Student: The target is an AefR-like transcriptional repressor from Chelatococcus asaccharovorans.

Target sequence: MFLQRAVIGVVPRFPAIGAAIFESGPRALTERLAKLLAEAHEAGRLRVANPALAAVQFLSIVRGDLDIRGLLLPATPPRRAEIDAQIEAAIELFLHFYGPSEP

Starting minibinder: MKKKKSKSKKDEYKELRKPLLKIADIYFEYIRKSQKILEDAKEKLDEAKGDDELVEIIIKKAYKKLKKVKQKYDKKIEEN

In silico complex, binder last:
């Protein structure tokens, strides 16, 4: 259930939709996350030298292979439990690297 | 007794986890809704080939729907 399949089918022919997706979705979340990470770094709670990069990294590991699965297996969307497990694993991985110590 | 000492590493992990979890949930919800809008638009565009006026209407509708989704999730992000 990811944008990649629909974007490939529409955006090359209608680039205004691509701009709308880019401006509204991943960019807004990435910017909010980067601000949160910068604040945590300034507070000494995380060790984040590049908050913008770390925000992109977090969303990338949260997404995992679910983009390609949506393209190749459209009849079998990921279950909620699978999504939740992937989110928890992404958080654990992210905080292990960027946190002041292992949880 | 004392209201607050130093935070343990476990307590700090829990506080850092909450906003990350919330952002991830908003991300997947946004993706799901945007995907459906684009899939519906693609289906209609496939049916409308050769009709430039209908194509323009379909694109305008999809763009408006995507803007509404953006506004909803921007509010969610700012509220949290």

All structures and binding outcomes here are computed, not measured.

The first design makes the binder edits L20→I and K70→G. What happens?

Tutor: L20, in helix 1, rests against the target's F58, I91, F94 and L95, and K70, in helix 2, against S24. Predicted binding is reduced. I20 gains target L36 but loses F94 and L95, while G70 hardly reaches S24. Lost packing at either site could be responsible.

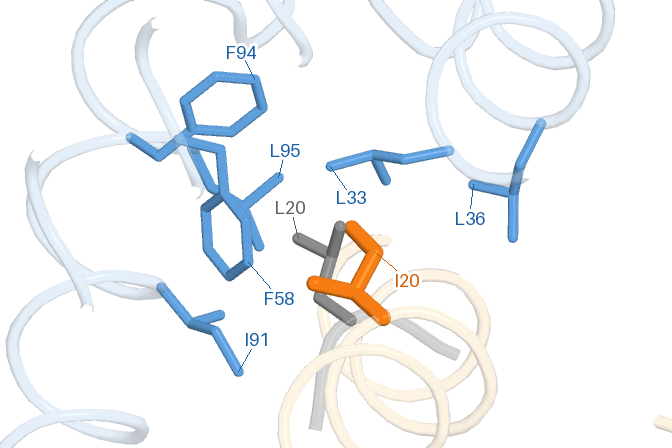
L20→I near target F58, I91, F94 and L95, with the old side chain gray, the new one orange and target residues blue. Dashes in these pictures mark polar contacts in a single prediction; the text counts only contacts that most of the models share.

Student: What about L16→A, L20→Y and L21→M?

Tutor: Flanking L20, binder L16 touches target R45, L46 and L95, and binder L21 touches I91. The calculation disfavors this design. M21 keeps its contact, but A16 only grazes L95, and Y20 trades target F94 for L33, L36 and L37. Shrinking one leucine and enlarging another probably spoils the hydrophobic fit.

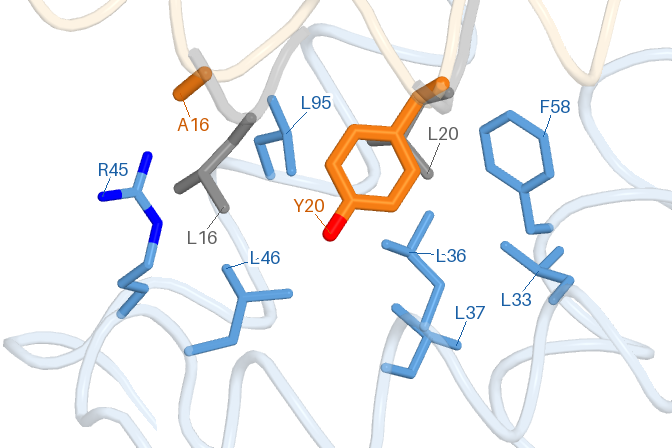
L20→Y and L16→A with target L33, L36, R45, L46 and L95.

Student: And R17→Y with I31→K?

Tutor: R17 forms a salt bridge with target E88 and touches I91; farther along helix 1, I31 meets target F2. Predicted binding is unchanged. The binder shifts, Y17 keeps I91, and K31 pairs with target D67, so one salt bridge may replace another.

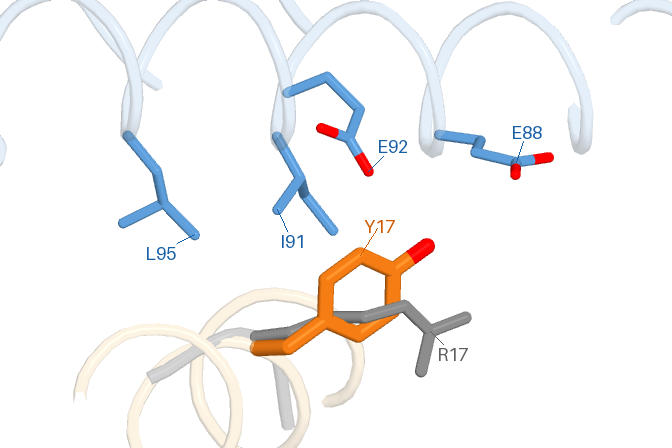
R17→Y beside target E88 and I91.

Student: How do Y30→I, Q35→K and L66→Y fare?

Tutor: Y30 covers target S24, G25 and P26, Q35 meets target residues M1 to L3, and binder L66 makes little contact. The calculation shows no preference. I30 and K35 largely let go, but Y66 hydrogen-bonds to the target backbone at I21 and G25, perhaps compensating from helix 2.

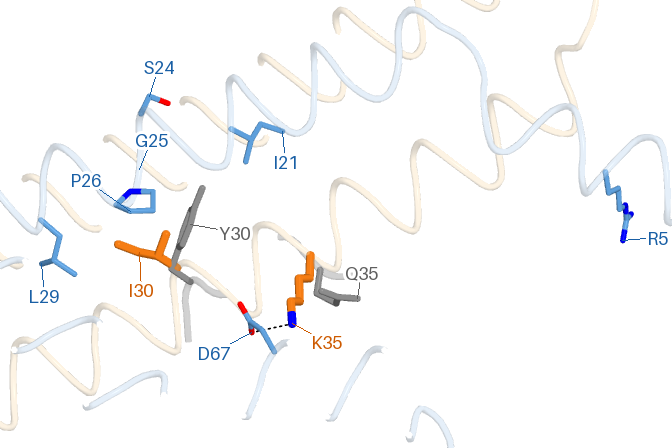
Q35→K and Y30→I with target S24, G25, P26 and L29.

Student: What of E12→L, F28→M and K42→Y?

Tutor: Along helix 1, E12 grazes target R45, F28 contacts F2, V62, L66, I83 and I87, and K42 meets G9 and V10. Predicted binding holds level. L12 leans on R45, Y42 moves to F2 and A6, and M28 loses only F2, suggesting that methionine covers this nonpolar patch adequately.

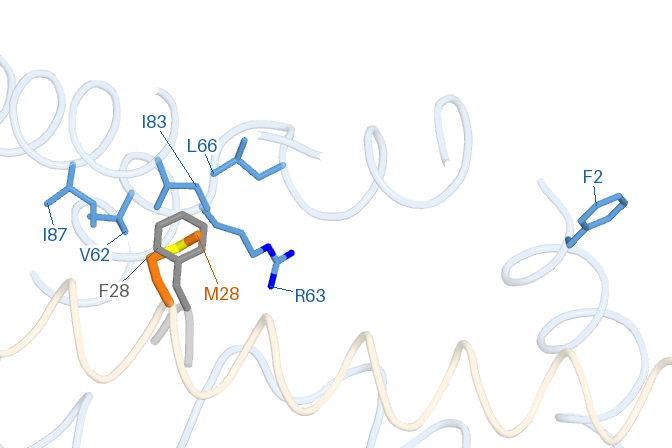
F28→M among target F2, V62, L66, I83 and I87.

Student: And D25→P, Y30→M and L66→K?

Tutor: D25 skims target I87, Y30 hydrogen-bonds to the G25 backbone, and binder L66 lies near S24. This design is predicted to bind more weakly. In a shifted pose, P25 meets target I87, M30 keeps only P26, and K66 touches S24. Proline may distort helix 1, though no design tests it alone.

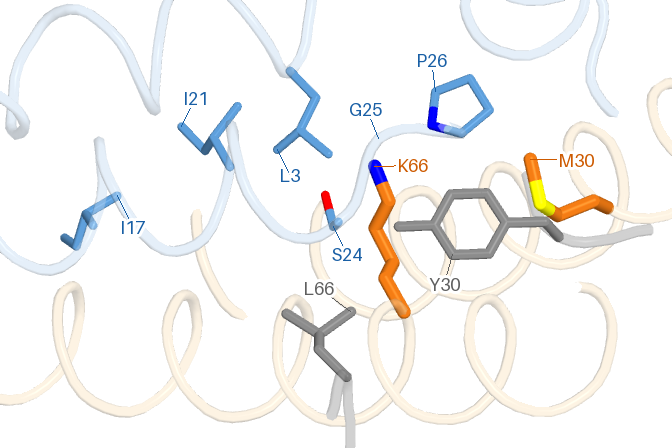
Y30→M and L66→K near target S24, G25 and P26.

Student: What comes of R17→L with S34→M?

Tutor: R17 pairs with target E88, while S34 has no stable partner. There is neither a predicted gain nor a loss. L17 retains target I91, and M34 reaches A20. The salt bridge seems dispensable, or else the new packing offsets it.

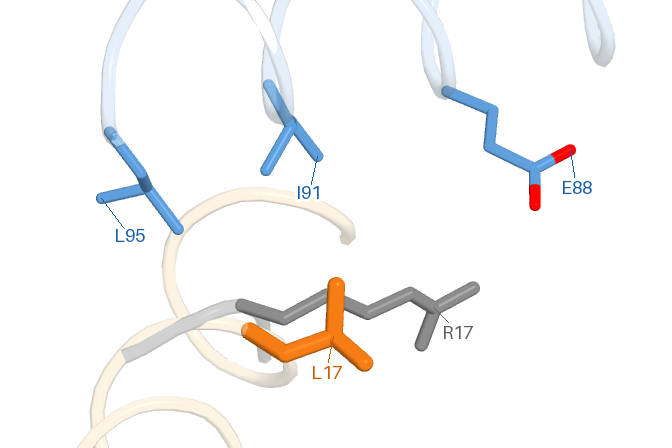
R17→L beside target E88, I91 and L95.

Student: How about L20→M and R32→L?

Tutor: L20 occupies the hydrophobic patch around target F58, and binder R32 brushes I83. Predicted binding stays about the same. The binder repositions, with L32 on target P78 and M20 on F58, F94 and L95. Flexible methionine plausibly adapts to leucine's space.

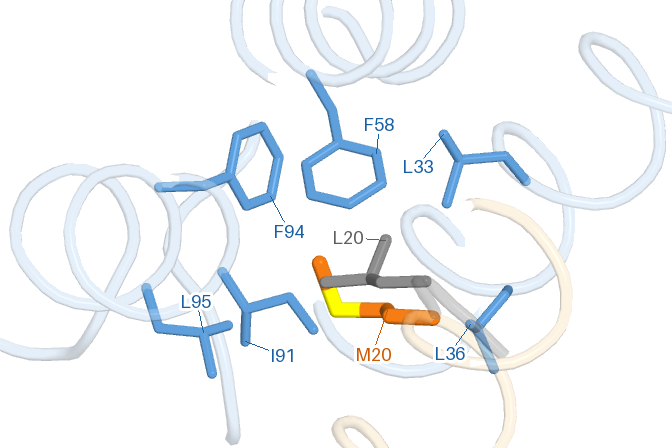
L20→M among target F58, I91, F94 and L95.

Student: And F28→L with R32→S?

Tutor: F28 lies on the patch around target V62, and both old residues reach I83, R32 only faintly. The calculation rates this about even. S32 has no lasting contact, but L28 keeps target V62, L66 and I87, so an aromatic ring appears unnecessary.

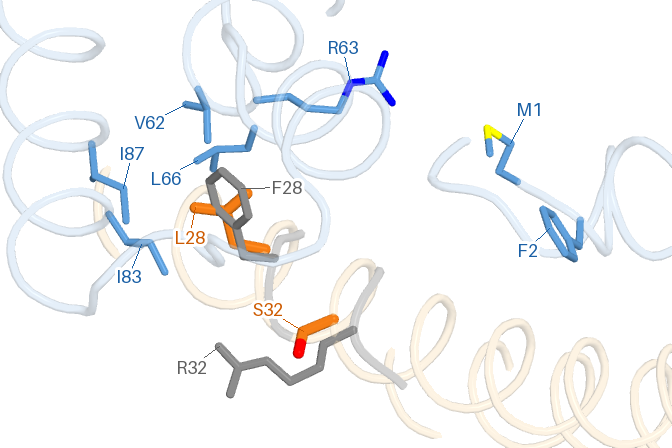
F28→L and R32→S with target V62, L66, I83 and I87.

Student: What do I31→Q, L38→I and E39→F do?

Tutor: I31 touches target F2, L38 sits against I17 and I21, and E39 grazes A6. Predicted binding is unchanged. As the pose moves, Q31 makes little contact, while I38 finds target L71 and F39 finds P74, apparently an even exchange.

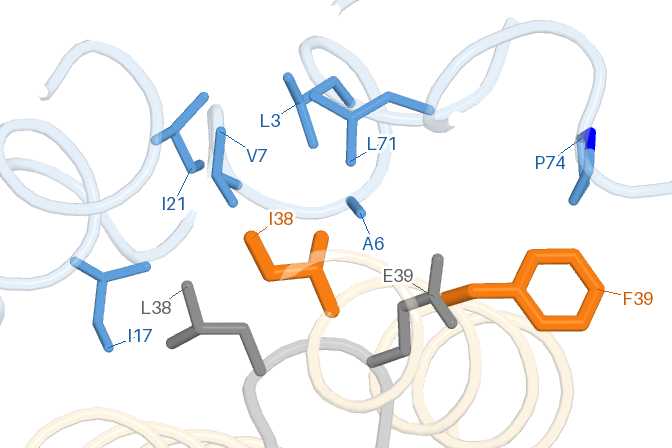
L38→I and E39→F with target I17, I21, L71 and P74.

Student: And P19→Y, A24→Y and Q35→D?

Tutor: P19 contacts target L36, A24 nestles among F58, V62 and I87, and Q35 meets the target's N-terminus. The predicted loss is large. No reliable pose emerges, so contacts cannot explain it. One guess is that tyrosine cannot fit where alanine sits.

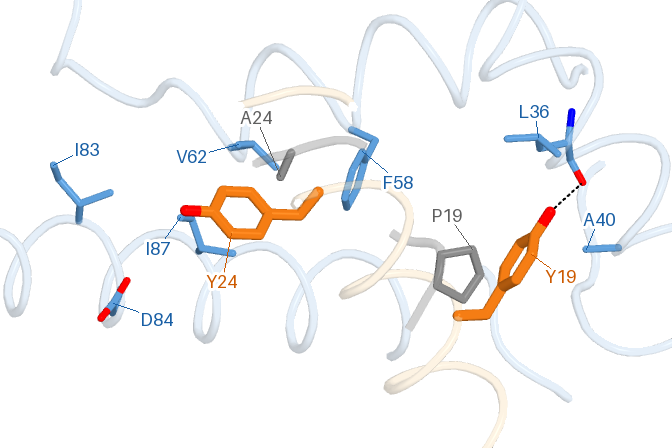
A24→Y and P19→Y with target L36, F58, V62 and I87.

Student: What about Y13→W, Y30→N and I77→E?

Tutor: Y13 touches target L95, Y30 covers S24 to P26, and I77, in helix 2, meets A28, L29 and R32. Predicted binding is similar. W13 adds target H96, N30 makes only glancing contacts, and E77 keeps just R32. The larger ring may offset those losses.

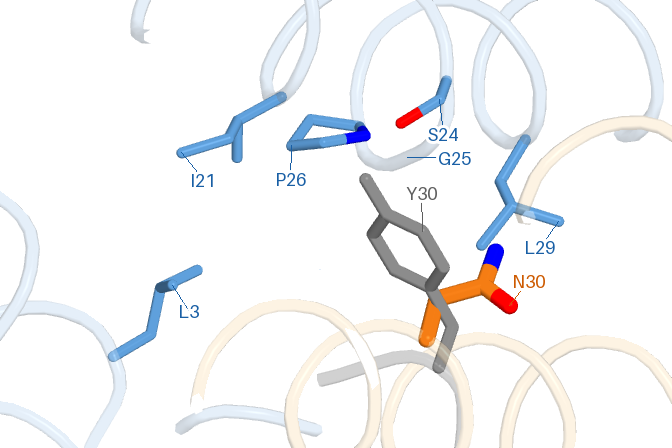
Y30→N near target S24, G25 and L29.

Student: How do I31→D, S34→T and E39→Q fare?

Tutor: In the incumbent, still the starting design, I31 touches target F2, S34 lacks a partner, and E39 grazes A6. Predicted binding is improved, and all three edits carry forward. D31 keeps F2, T34 reaches target I21, and Q39 settles on A6. Binder K9 also pairs with target E102. These additions may all help, but none is isolated.

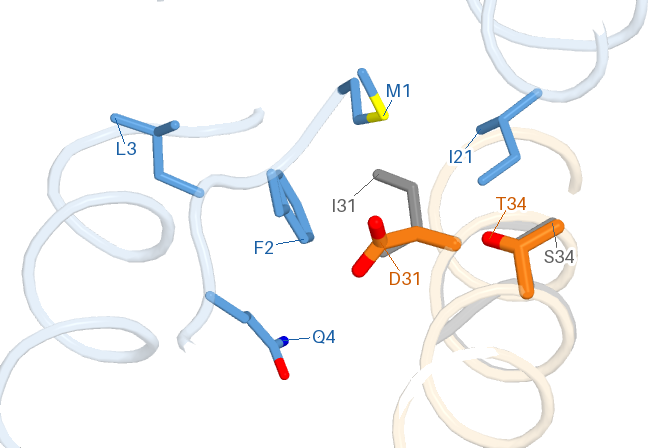
I31→D and S34→T near target F2, L3 and I21.

Student: From this incumbent, what about L16→W and A24→V?

Tutor: L16 touches target R45, L46 and L95; A24 faces F58, V62 and I87. Predicted binding is unchanged, so the incumbent stays. W16 exchanges R45 for A40, and V24 keeps alanine's partners, suggesting room for a modestly larger side chain.

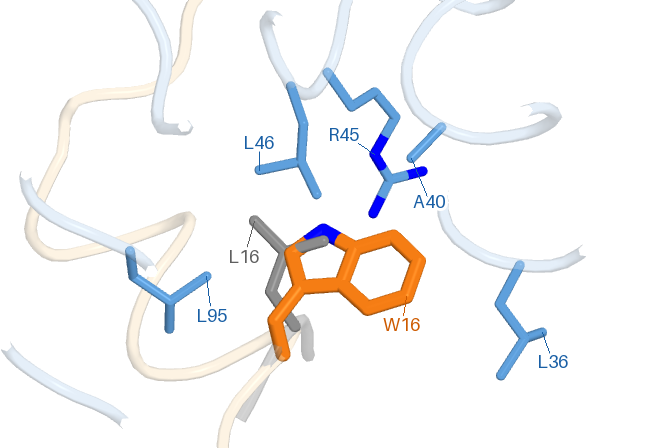
L16→W among target A40, R45, L46 and L95.

Student: And K42→M with V55→F?

Tutor: K42 now only skims target R5, A6 and V10, while V55, in helix 2, touches F14. The result is a predicted loss. M42 contacts target A6, G9 and V10, and F55 adds R13. Losses elsewhere may outweigh this: binder K9 leaves E102, and binder T34 leaves I21.

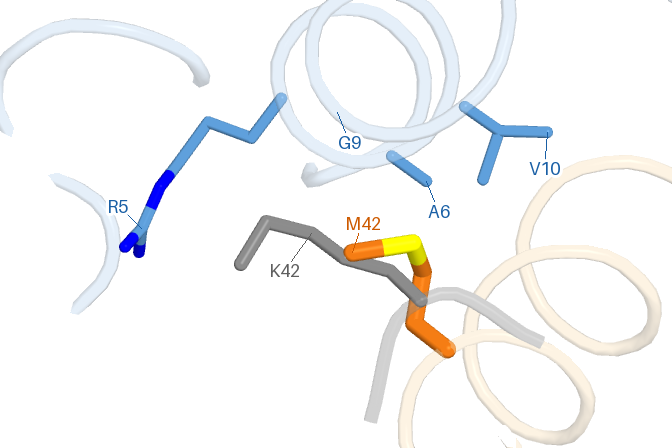
K42→M near target R5, A6, G9 and V10.

Student: What of I23→L, Y27→L and K42→A?

Tutor: I23 touches target L33, Y27 lies against F2, L29 and L59 and hydrogen-bonds to R63, and K42 makes slight contact. The design is disfavored by the calculation. L23 adds target L29 and R32, and A42 grazes V10. L27 loses F2, L59 and the hydrogen bond, possibly because leucine is too short.

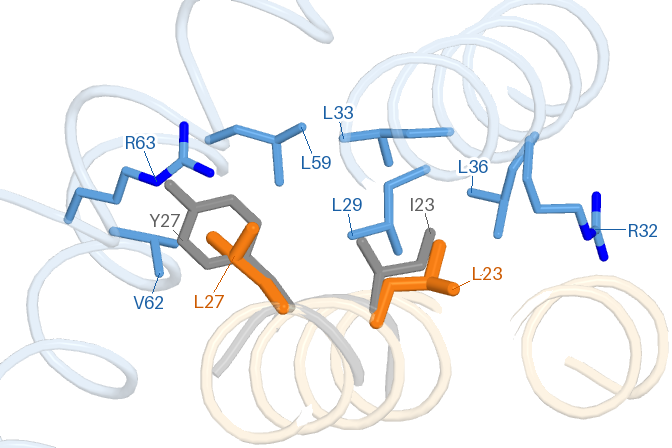
Y27→L and I23→L with target L29, L33, L59 and R63.

Student: And Y27→M with Y73→M?

Tutor: Y27 has those same partners, and Y73, in helix 2, has no consistent target contact. This design is predicted to bind more tightly and becomes the incumbent. M27 contacts target L29, L59, V62 and R63, so flexible nonpolar reach may matter more than the hydrogen bond. Binder D31 pairs with R63, though it also does so in the disfavored L27 design. M73 stays off the interface but could contribute indirectly.

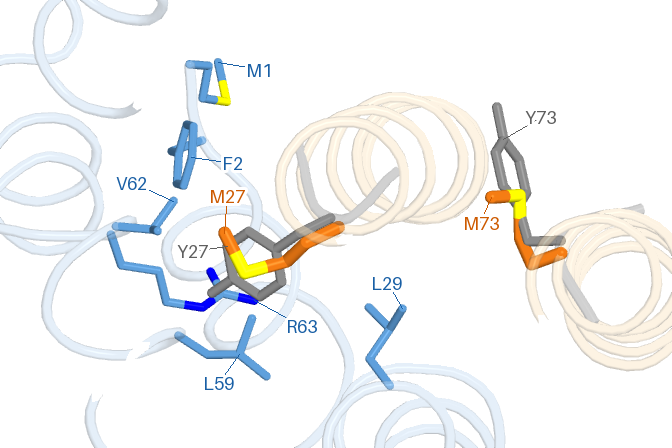
Y27→M and Y73→M with target L29, L59, V62 and R63.

Student: How about L20→Q, D31→E and D74→N?

Tutor: L20 fills the patch around target F58, D31 meets L3 and R63, and D74 grazes S24. Predicted binding is reduced. Q20 keeps leucine's partners, but burying a polar amide is probably costly. E31 retains the salt bridge yet approaches target D67, which may repel it. N74 makes no stable contact.

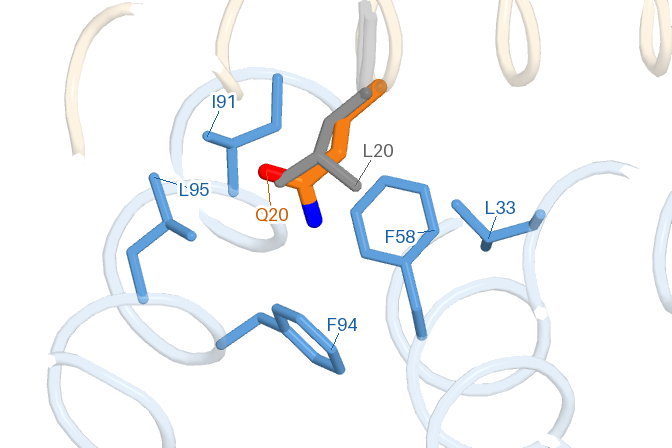
L20→Q among target F58, I91, F94 and L95.

Student: And L16→W with K42→I?

Tutor: L16 contacts target R45, L46 and L95, and K42 touches G9. This design is predicted to bind far more weakly. W16 again swaps R45 for A40, and I42 meets target A6 and V10, which does not explain the drop. Suspicion leans toward I42 because W16 is tolerated alongside V24, but that is a different background.

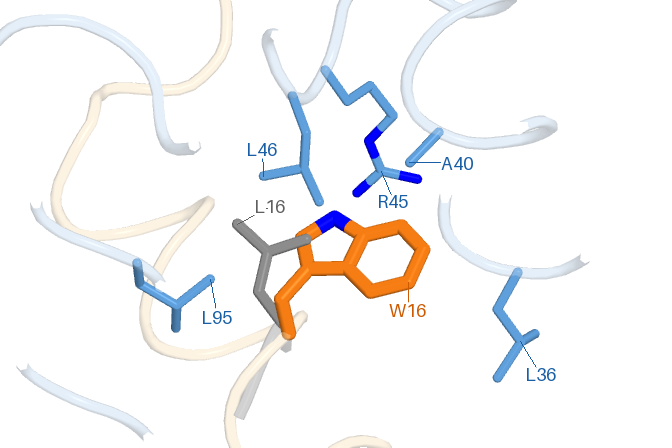
L16→W beside target L36, A40, R45, L46 and L95.

Student: Which design is best overall?

Tutor: The calculation favors the one carrying Y27→M, I31→D, S34→T, E39→Q and Y73→M. It is predicted to bind more tightly than the start, and its interface is modelled with moderate confidence.

Final sequence: MKKKKSKSKKDEYKELRKPLLKIADIMFEYDRKTQKILQDAKEKLDEAKGDDELVEIIIKKAYKKLKKVKQKMDKKIEEN

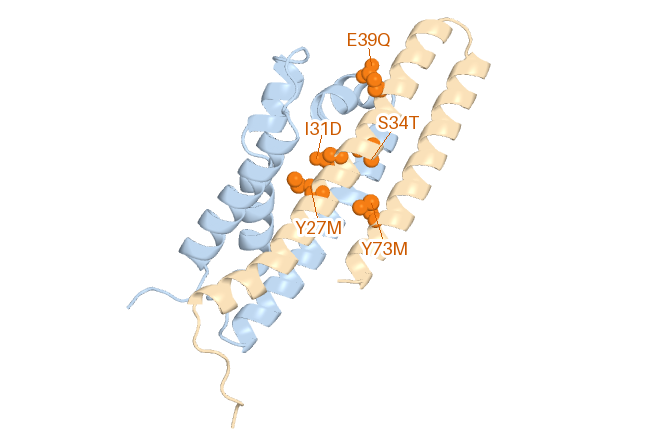
The final complex, with the target pale blue, the binder pale orange and side chains that differ from the start as orange spheres.

Student: What does this target want from a binder?

Tutor: The predictions favor a long hydrophobic face on helix 1, although grouped edits make each preference an inference. That means leucine at 16 against target L46 and L95, leucine or methionine at 20 against F58 and F94, and alanine or valine at 24. Position 27 suits methionine, reaching target L59 and V62, while 28 accepts phenylalanine, leucine or methionine.

Farther along, the favored combination is polar: aspartate at 31 near target R63, threonine at 34 and glutamine at 39. Helix 2 adds nonpolar support from V55 and I59 on target F14. Binder positions 17 and 30 appear more forgiving.

The predictions argue against proline at 25, a bulky ring at 24, alanine at 16, and isoleucine, tyrosine or glutamine at 20. They also favor keeping binder K42, since designs with methionine, alanine or isoleucine there lose ground, even when that position gains contacts, and the one with tyrosine only draws level.